# Reading an antibody interface on a TfoX/Sxy family protein

A tyrosine, set in a loop among prolines and a glycine, is the landmark of this site on our target, a TfoX/Sxy family protein. The binder is an antibody Fv, with residues numbered sequentially along each chain rather than by an antibody convention. The structures and the effects on binding all come from computation, not experiment.

Target sequence: MGTRAETMDFLTDQLTALPNIRTRKMFGEYCLYCDDKPVAFVCDDELFVKPTEAGREYIGDPVEAPAYPGSKMYYLVSGDRWEDREWITGLIDVTATALPPAKPKPKPKPKPKTPAKPKPKPT

Starting design: VH: QVQLQQSGPRLVRPSQTLSLTCAISGDSISNDSAIWSWIRQSPSRGLEWLGRTYQFMGGENDYAVSVKSRITVNPDTSRNQFTLQLNSVTPEDTALYYCARSEMKGGPFDIWGQGTLVTVSS VL: QSALTQPASVSGSPGQSITISCTGTSSDIGRLDYVSWYQQHPDKAPKVLLYEVSKRYSGVSSRFSGSKSGNTASLTISGLQAEDQADYHCSSWSTSNAWVFGGGTKLTVL

The predicted pose of the binder on its target:
Amino acid sequence: MGTRAETMDFLTDQLTALPNIRTRKMFGEYCLYCDDKPVAFVCDDELFVKPTEAGREYIGDPVEAPAYPGSKMYYLVSGDRWEDREWITGLIDVTATALPPAKPKPKPKPKPKTPAKPKPKPT
Amino acid sequence: QVQLQQSGPRLVRPSQTLSLTCAISGDSISNDSAIWSWIRQSPSRGLEWLGRTYQFMGGENDYAVSVKSRITVNPDTSRNQFTLQLNSVTPEDTALYYCARSEMKGGPFDIWGQGTLVTVSS
Amino acid sequence: QSALTQPASVSGSPGQSITISCTGTSSDIGRLDYVSWYQQHPDKAPKVLLYEVSKRYSGVSSRFSGSKSGNTASLTISGLQAEDQADYHCSSWSTSNAWVFGGGTKLTVL
């Protein structure tokens, strides 16, 4: 039914050792960012970490599941694992490190203004 | 009110690239809660999902296995549209092509374009 | 190959109830609850009726209901009306990371 704010408070408190942890609320769920990279989705109070080879090796045979109807498979991480502060911090760190640099969200282009008269250049 | 307006050629020769455009009004291609898909329909295969693009989780594209090696779906934020490119077409790619929108988190395909019948023949 | 199986046609009289089945694999239907149903009149785009097995899309009559048992989803139309004559398509999100569709069912109202 969505993710409780208490769940996000707990998770973000576990991750205070990492720089630039940020969350974004979406549709009653949350996206977790580390270093401006989307690293995980938190849906129905469950943590779904973006798949990477480094994350797979860190977890050791991760459970794969969709976070929501029509989503790709993510690594489903049980609540008892993210109660271990050092372990969950390590997982998020190796995942963020393995992901490519964040892409800026496309911005709407401003509409062109009426052209201004060109300024003369000194010669 | 969201509408999807399709455009593109209706006849394509075998081995060429099929290209279609879906223009969006009443919504934005950059909408984080929307997923933009291409679906085709033929008498022999019925409806067939081909692929999608979306901005959630940093932007992603997903493609059906059957066409993955030949398909590209591209968002175009400047024109508020998205395109389908299907390479190396054969007569089996003859179909009525739809673009469609769905909402994140269990949304069905709730907004459809008008459809474009594409024939692949010599 | 992951196509869902629907009967090719179904018929009924006004006022009756009819049911259209949609059968797939455990991967395509059984494990997840992401079945949708679409109505399509001739020369029109599909129109959503149900999603997540049994949830009606906004504005859809309560005459349309859905269920799932094992690998089979069902659409039931009660109080059949002439305007219900159309093609009906099921779809499901598969654990293979794709939407899959059934072959469609032509409903004739006699």

## Trial 1: glycine in place of light Asn97

We begin in CDR-L3, with glycine in place of light Asn97. The starting design cannot be placed reliably on the target, so the asparagine has no contacts we can trust. The result is a predicted loss, and the start remains the running best. The variant's placement is also uncertain, leaving no structural explanation.

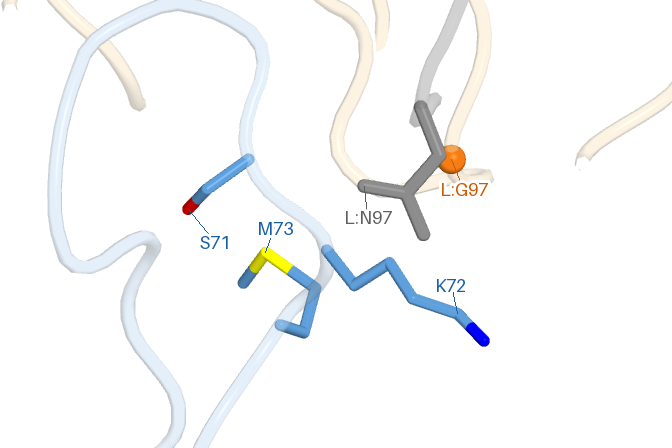
Glycine (orange) in place of light Asn97 (gray), with target Ser71, Lys72 and Met73 in blue. Only one of the repeated predictions is pictured each time, with dashes for its possible hydrogen bonds; the text counts only contacts that most of the models share.

## Trial 2: valine in place of heavy Met104

Next is valine in place of heavy Met104, a CDR-H3 residue whose partners are likewise unknown. This variant is expected to be a stronger binder and becomes the running best. The complex now has a credible arrangement, with the valine against target Phe27 and the landmark Tyr68. A short, branched hydrophobe probably suits these rings because it has less flexibility to give up than methionine.

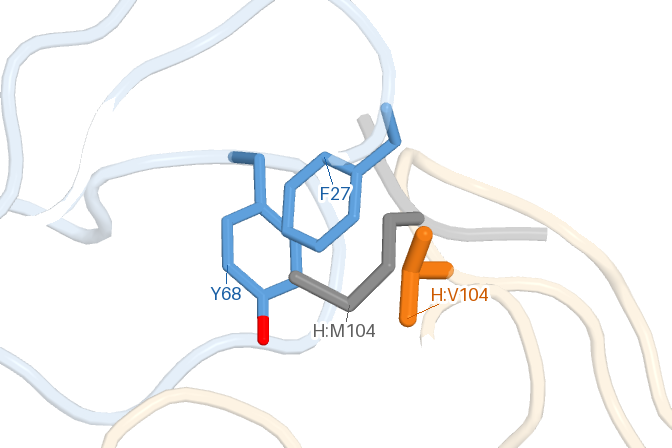
Valine in place of heavy Met104, with target Phe27 and Tyr68.

## Trial 3: tryptophan in place of light Tyr34

In CDR-L1, light Tyr34 rests against target Pro66 and Pro69. Tryptophan in its place brings a predicted loss, so the tyrosine stays. The variant has no dependable binding geometry. Prolines pair well with aromatic faces, but the larger indole may not fit here.

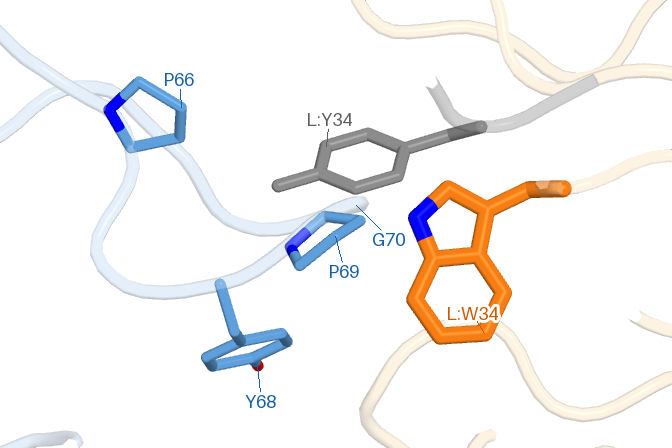
Tryptophan in place of light Tyr34, with target Pro66, Tyr68, Pro69 and Gly70.

## Trial 4: glycine in place of heavy Met57

Heavy Met57, in CDR-H2, lies against target Cys31, Pro38, Ala40, Phe41 and Tyr74. Putting glycine in its place gives a predicted gain, and the mutation is carried forward.

The glycine only skims this surface, but the backbone of neighbouring heavy Gly58 now hydrogen-bonds to target Tyr33. Heavy Lys105 shifts from target Tyr68 to Pro69, while light Tyr34 leaves target Pro66 and light Asn97 leaves target Met73. Removing the side chain may let the loop settle more comfortably and the whole Fv adjust. A residue can look well packed without being the best choice.

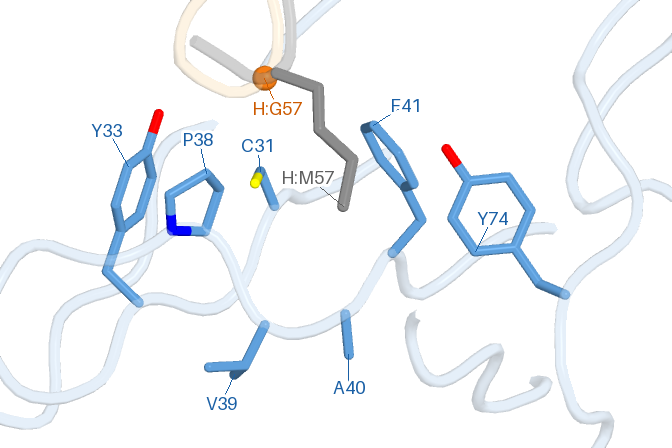
Glycine in place of heavy Met57, with target Cys31, Tyr33, Pro38, Ala40, Phe41 and Tyr74.

## Trial 5: glutamate in place of heavy Phe56, tyrosine in place of light Trp93

Glutamate replaces heavy Phe56, which contacts target Met26, Phe27 and Tyr68. Tyrosine replaces light Trp93, which covers target Gly70 and Ser71 and hydrogen-bonds to that serine's backbone. The predicted loss is large, and neither mutation is kept. No reliable complex emerges. Forcing a charge against a hydrophobic patch is a plausible cause, though the two effects cannot be separated.

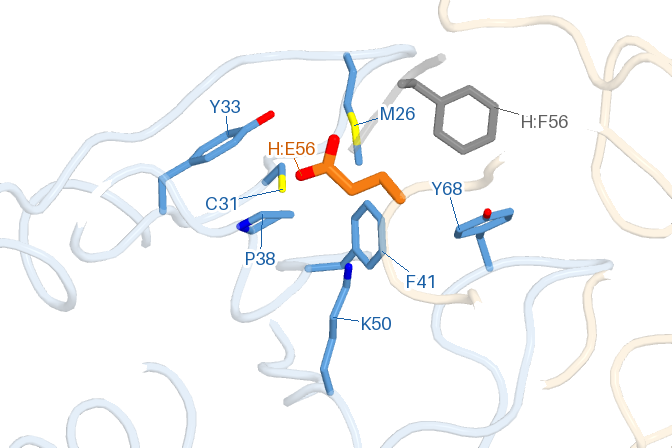
Glutamate in place of heavy Phe56, laid onto the earlier design's pose, with target Met26, Phe41 and Tyr68.

## Trial 6: tyrosine in place of heavy Val104, tryptophan in place of light Leu32

Here tyrosine takes over from heavy Val104, beside target Phe27 and Tyr68, and tryptophan from light Leu32, which meets target Pro66 from CDR-L1. This design is expected to be a much weaker binder, and the running best stands. Its position on the target is unresolved. Both side chains grow considerably, so either could be crowding the interface.

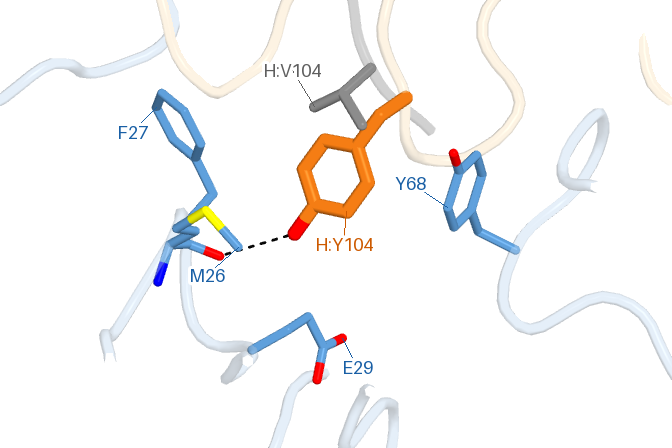
Tyrosine in place of heavy Val104, with target Met26, Phe27, Glu29 and Tyr68.

## Trial 7: lysine in place of heavy Gly58

Heavy Gly58 reaches target Tyr33 through its backbone hydrogen bond. Lysine in its place causes a large predicted loss and is dropped. The Fv no longer docks convincingly. Perhaps there is no room for a long, charged side chain, or CDR-H2 needs a backbone conformation that glycine adopts most easily.

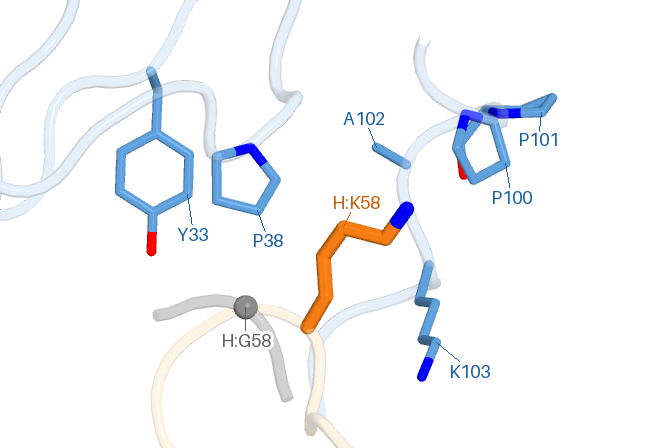
Lysine in place of heavy Gly58, laid onto the earlier design's pose, with target Tyr33, Pro38 and Pro100 to Lys103.

## Trial 8: isoleucine in place of heavy Ser28

This trial puts isoleucine in place of heavy Ser28, a CDR-H1 residue with no consistent partner on the target. Predicted binding is essentially unchanged, and the running best keeps its serine. The isoleucine finds no lasting contact either, which suggests the position lies outside the working interface.

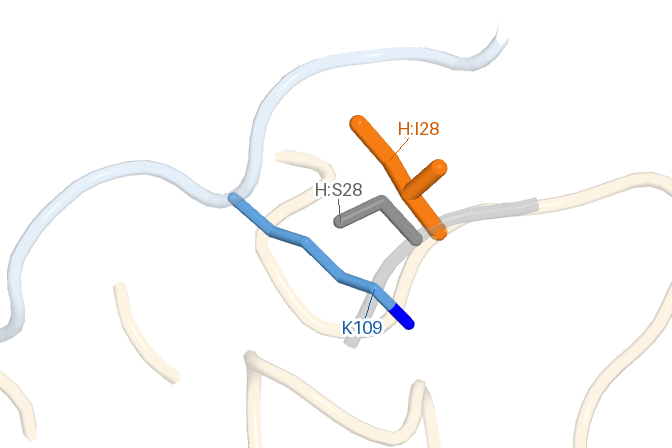
Isoleucine in place of heavy Ser28, with target Lys109.

## Trial 9: serine in place of heavy Asn31

Further along CDR-H1, heavy Asn31 just brushes target Lys111. With serine in its place the prediction stays about level, so the mutation is not carried forward. The glancing contact disappears, and presumably it contributes little.

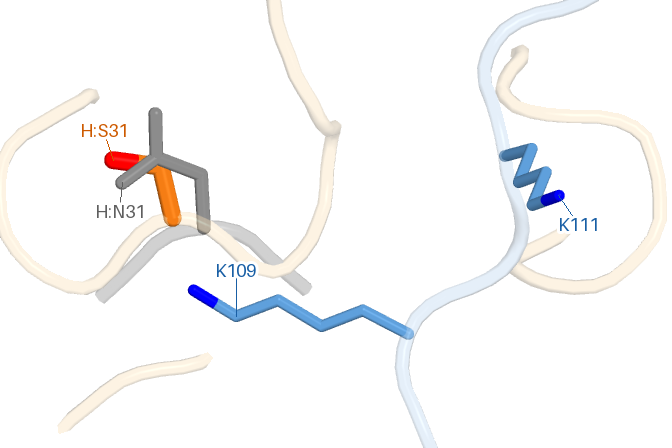
Serine in place of heavy Asn31, with target Lys109 and Lys111.

## Trial 10: alanine in place of heavy Pro108, phenylalanine in place of light Leu32

Alanine replaces heavy Pro108, a CDR-H3 residue that makes no regular contact, and phenylalanine replaces light Leu32 against target Pro66. Together they yield a large predicted gain, and both join the running best.

The phenylalanine spans target Pro66 and Met73, while the alanine stays clear of the target. Light Arg31 gains a hydrogen bond to the backbone of target Glu64, light Tyr34 returns to target Pro66, and light Trp99 meets target Gly70. In exchange, heavy Gly58 loses its bond to target Tyr33, and heavy Lys105 and Gly106 give up their packing and backbone hydrogen bond, respectively, with target Pro69. The new ring may seat the light chain better, or losing the proline may relax CDR-H3. Neither mutation can be credited alone.

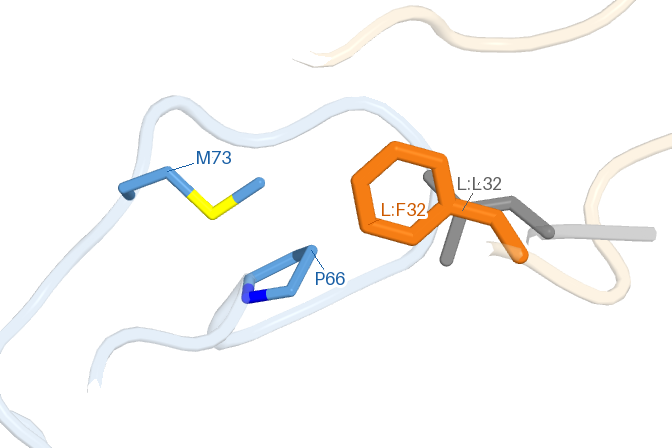
Phenylalanine in place of light Leu32, with target Pro66 and Met73.

## Trial 11: valine in place of heavy Glu60

Heavy Glu60, in CDR-H2, forms salt bridges with target Lys50 and Lys72. With valine in its place, the Fv is expected to be a weaker binder, so the glutamate remains. Valine merely grazes target Lys72, and the missing charge pairing is the likely cost.

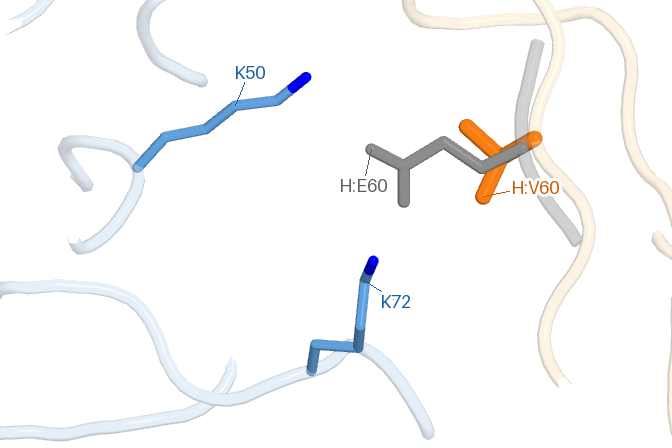
Valine in place of heavy Glu60, with target Lys50 and Lys72.

## Trial 12: leucine in place of heavy Tyr54, phenylalanine in place of heavy Val104

Leucine replaces heavy Tyr54, a CDR-H2 residue in faint contact with target Tyr68 and Lys72. Phenylalanine replaces heavy Val104 against target Phe27 and Tyr68. The pair gives a predicted loss and is set aside.

The leucine just reaches target Tyr68, and the new ring lies against target Glu29 and Tyr68. Heavy Ser33 picks up target Phe27, but heavy Phe56 loses it, and heavy Glu60 loses its salt bridges. Extra bulk at heavy 104 may displace CDR-H2, which would fit the methionine and tyrosine variants, although the leucine could also be responsible.

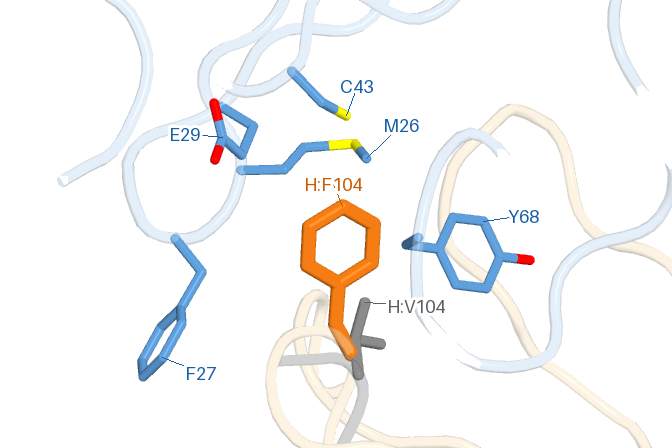
Phenylalanine in place of heavy Val104, with target Met26, Phe27, Glu29 and Tyr68.

## Trial 13: glycine in place of heavy Phe56, methionine in place of heavy Gly57

Glycine replaces heavy Phe56, now nestled among target Met26, Phe27, Phe41 and Tyr68. Methionine returns in place of heavy Gly57, which skims the surface around target Cys31, Pro38 and Phe41. A large predicted loss follows, leaving the running best as it is.

Heavy Gly56 holds no contact, whereas the methionine regains its earlier partners plus target Lys50, and heavy Ile35 reaches target Tyr68. This packing apparently cannot substitute for the ring, though trial 4 suggests the methionine carries a cost of its own.

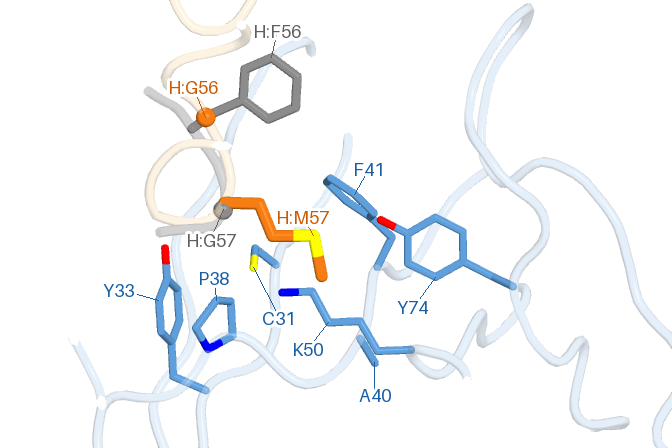
Glycine in place of heavy Phe56 and methionine in place of heavy Gly57, with target Cys31, Pro38, Phe41, Lys50 and Tyr74.

## Trial 14: phenylalanine in place of light Trp93

From CDR-L3, light Trp93 lies over target Gly70 and Ser71 and hydrogen-bonds to the Ser71 backbone. Phenylalanine in its place is expected to make a weaker binder and is not kept. The smaller ring preserves the packing but not the hydrogen bond, and heavy Asp62 no longer leans on target Lys72. The indole NH, which phenylalanine lacks, probably matters here.

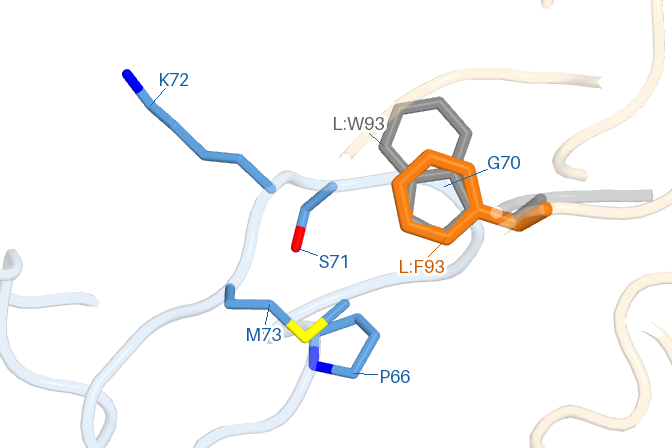
Phenylalanine in place of light Trp93, with target Gly70, Ser71 and Lys72.

## What this target wants from a binder

The overall best is the design from trial 10, a large predicted gain over the start, with a confidently modelled interface. It carries heavy Gly57, Val104 and Ala108, and light Phe32.

Final design: VH: QVQLQQSGPRLVRPSQTLSLTCAISGDSISNDSAIWSWIRQSPSRGLEWLGRTYQFGGGENDYAVSVKSRITVNPDTSRNQFTLQLNSVTPEDTALYYCARSEVKGGAFDIWGQGTLVTVSS VL: QSALTQPASVSGSPGQSITISCTGTSSDIGRFDYVSWYQQHPDKAPKVLLYEVSKRYSGVSSRFSGSKSGNTASLTISGLQAEDQADYHCSSWSTSNAWVFGGGTKLTVL

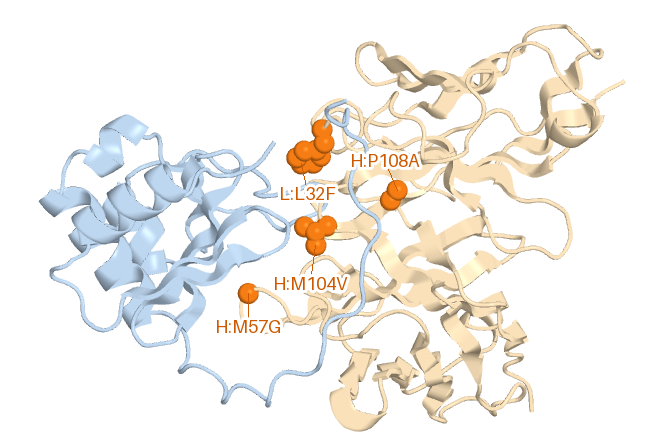
The whole final complex, with the target in pale blue, the binder in pale orange and the side chains that differ from the start as orange spheres.

Around target Phe27 and Tyr68, the predictions favor an aromatic ring at heavy 56 and a compact hydrophobe at heavy 104, with glycines at heavy 57 and 58. Complementary charges flank this core: heavy Glu60 pairs with target Lys50 and Lys72. The model also pairs heavy Asp32, Asp62 and Lys105 with target Arg24, Lys72 and Glu29, respectively, though no trial mutates them.

Along the target loop from Pro66 to Met73, the predictions favor particular light-chain aromatics: Tyr34 against the prolines, Trp93 with its hydrogen-bond donor, and Phe32, whose benefit is seen only together with heavy Ala108. Heavy 28 and 31 appear indifferent to the mutations tried.

The predictions argue against long side chains at heavy 57 or 58, losing the acid at heavy 60, tryptophan at light 34, phenylalanine at light 93 and, in the starting design, glycine at light 97. Less certainly, because the evidence comes from paired mutations, they also disfavor removing the ring at heavy 56 or adding one at heavy 104.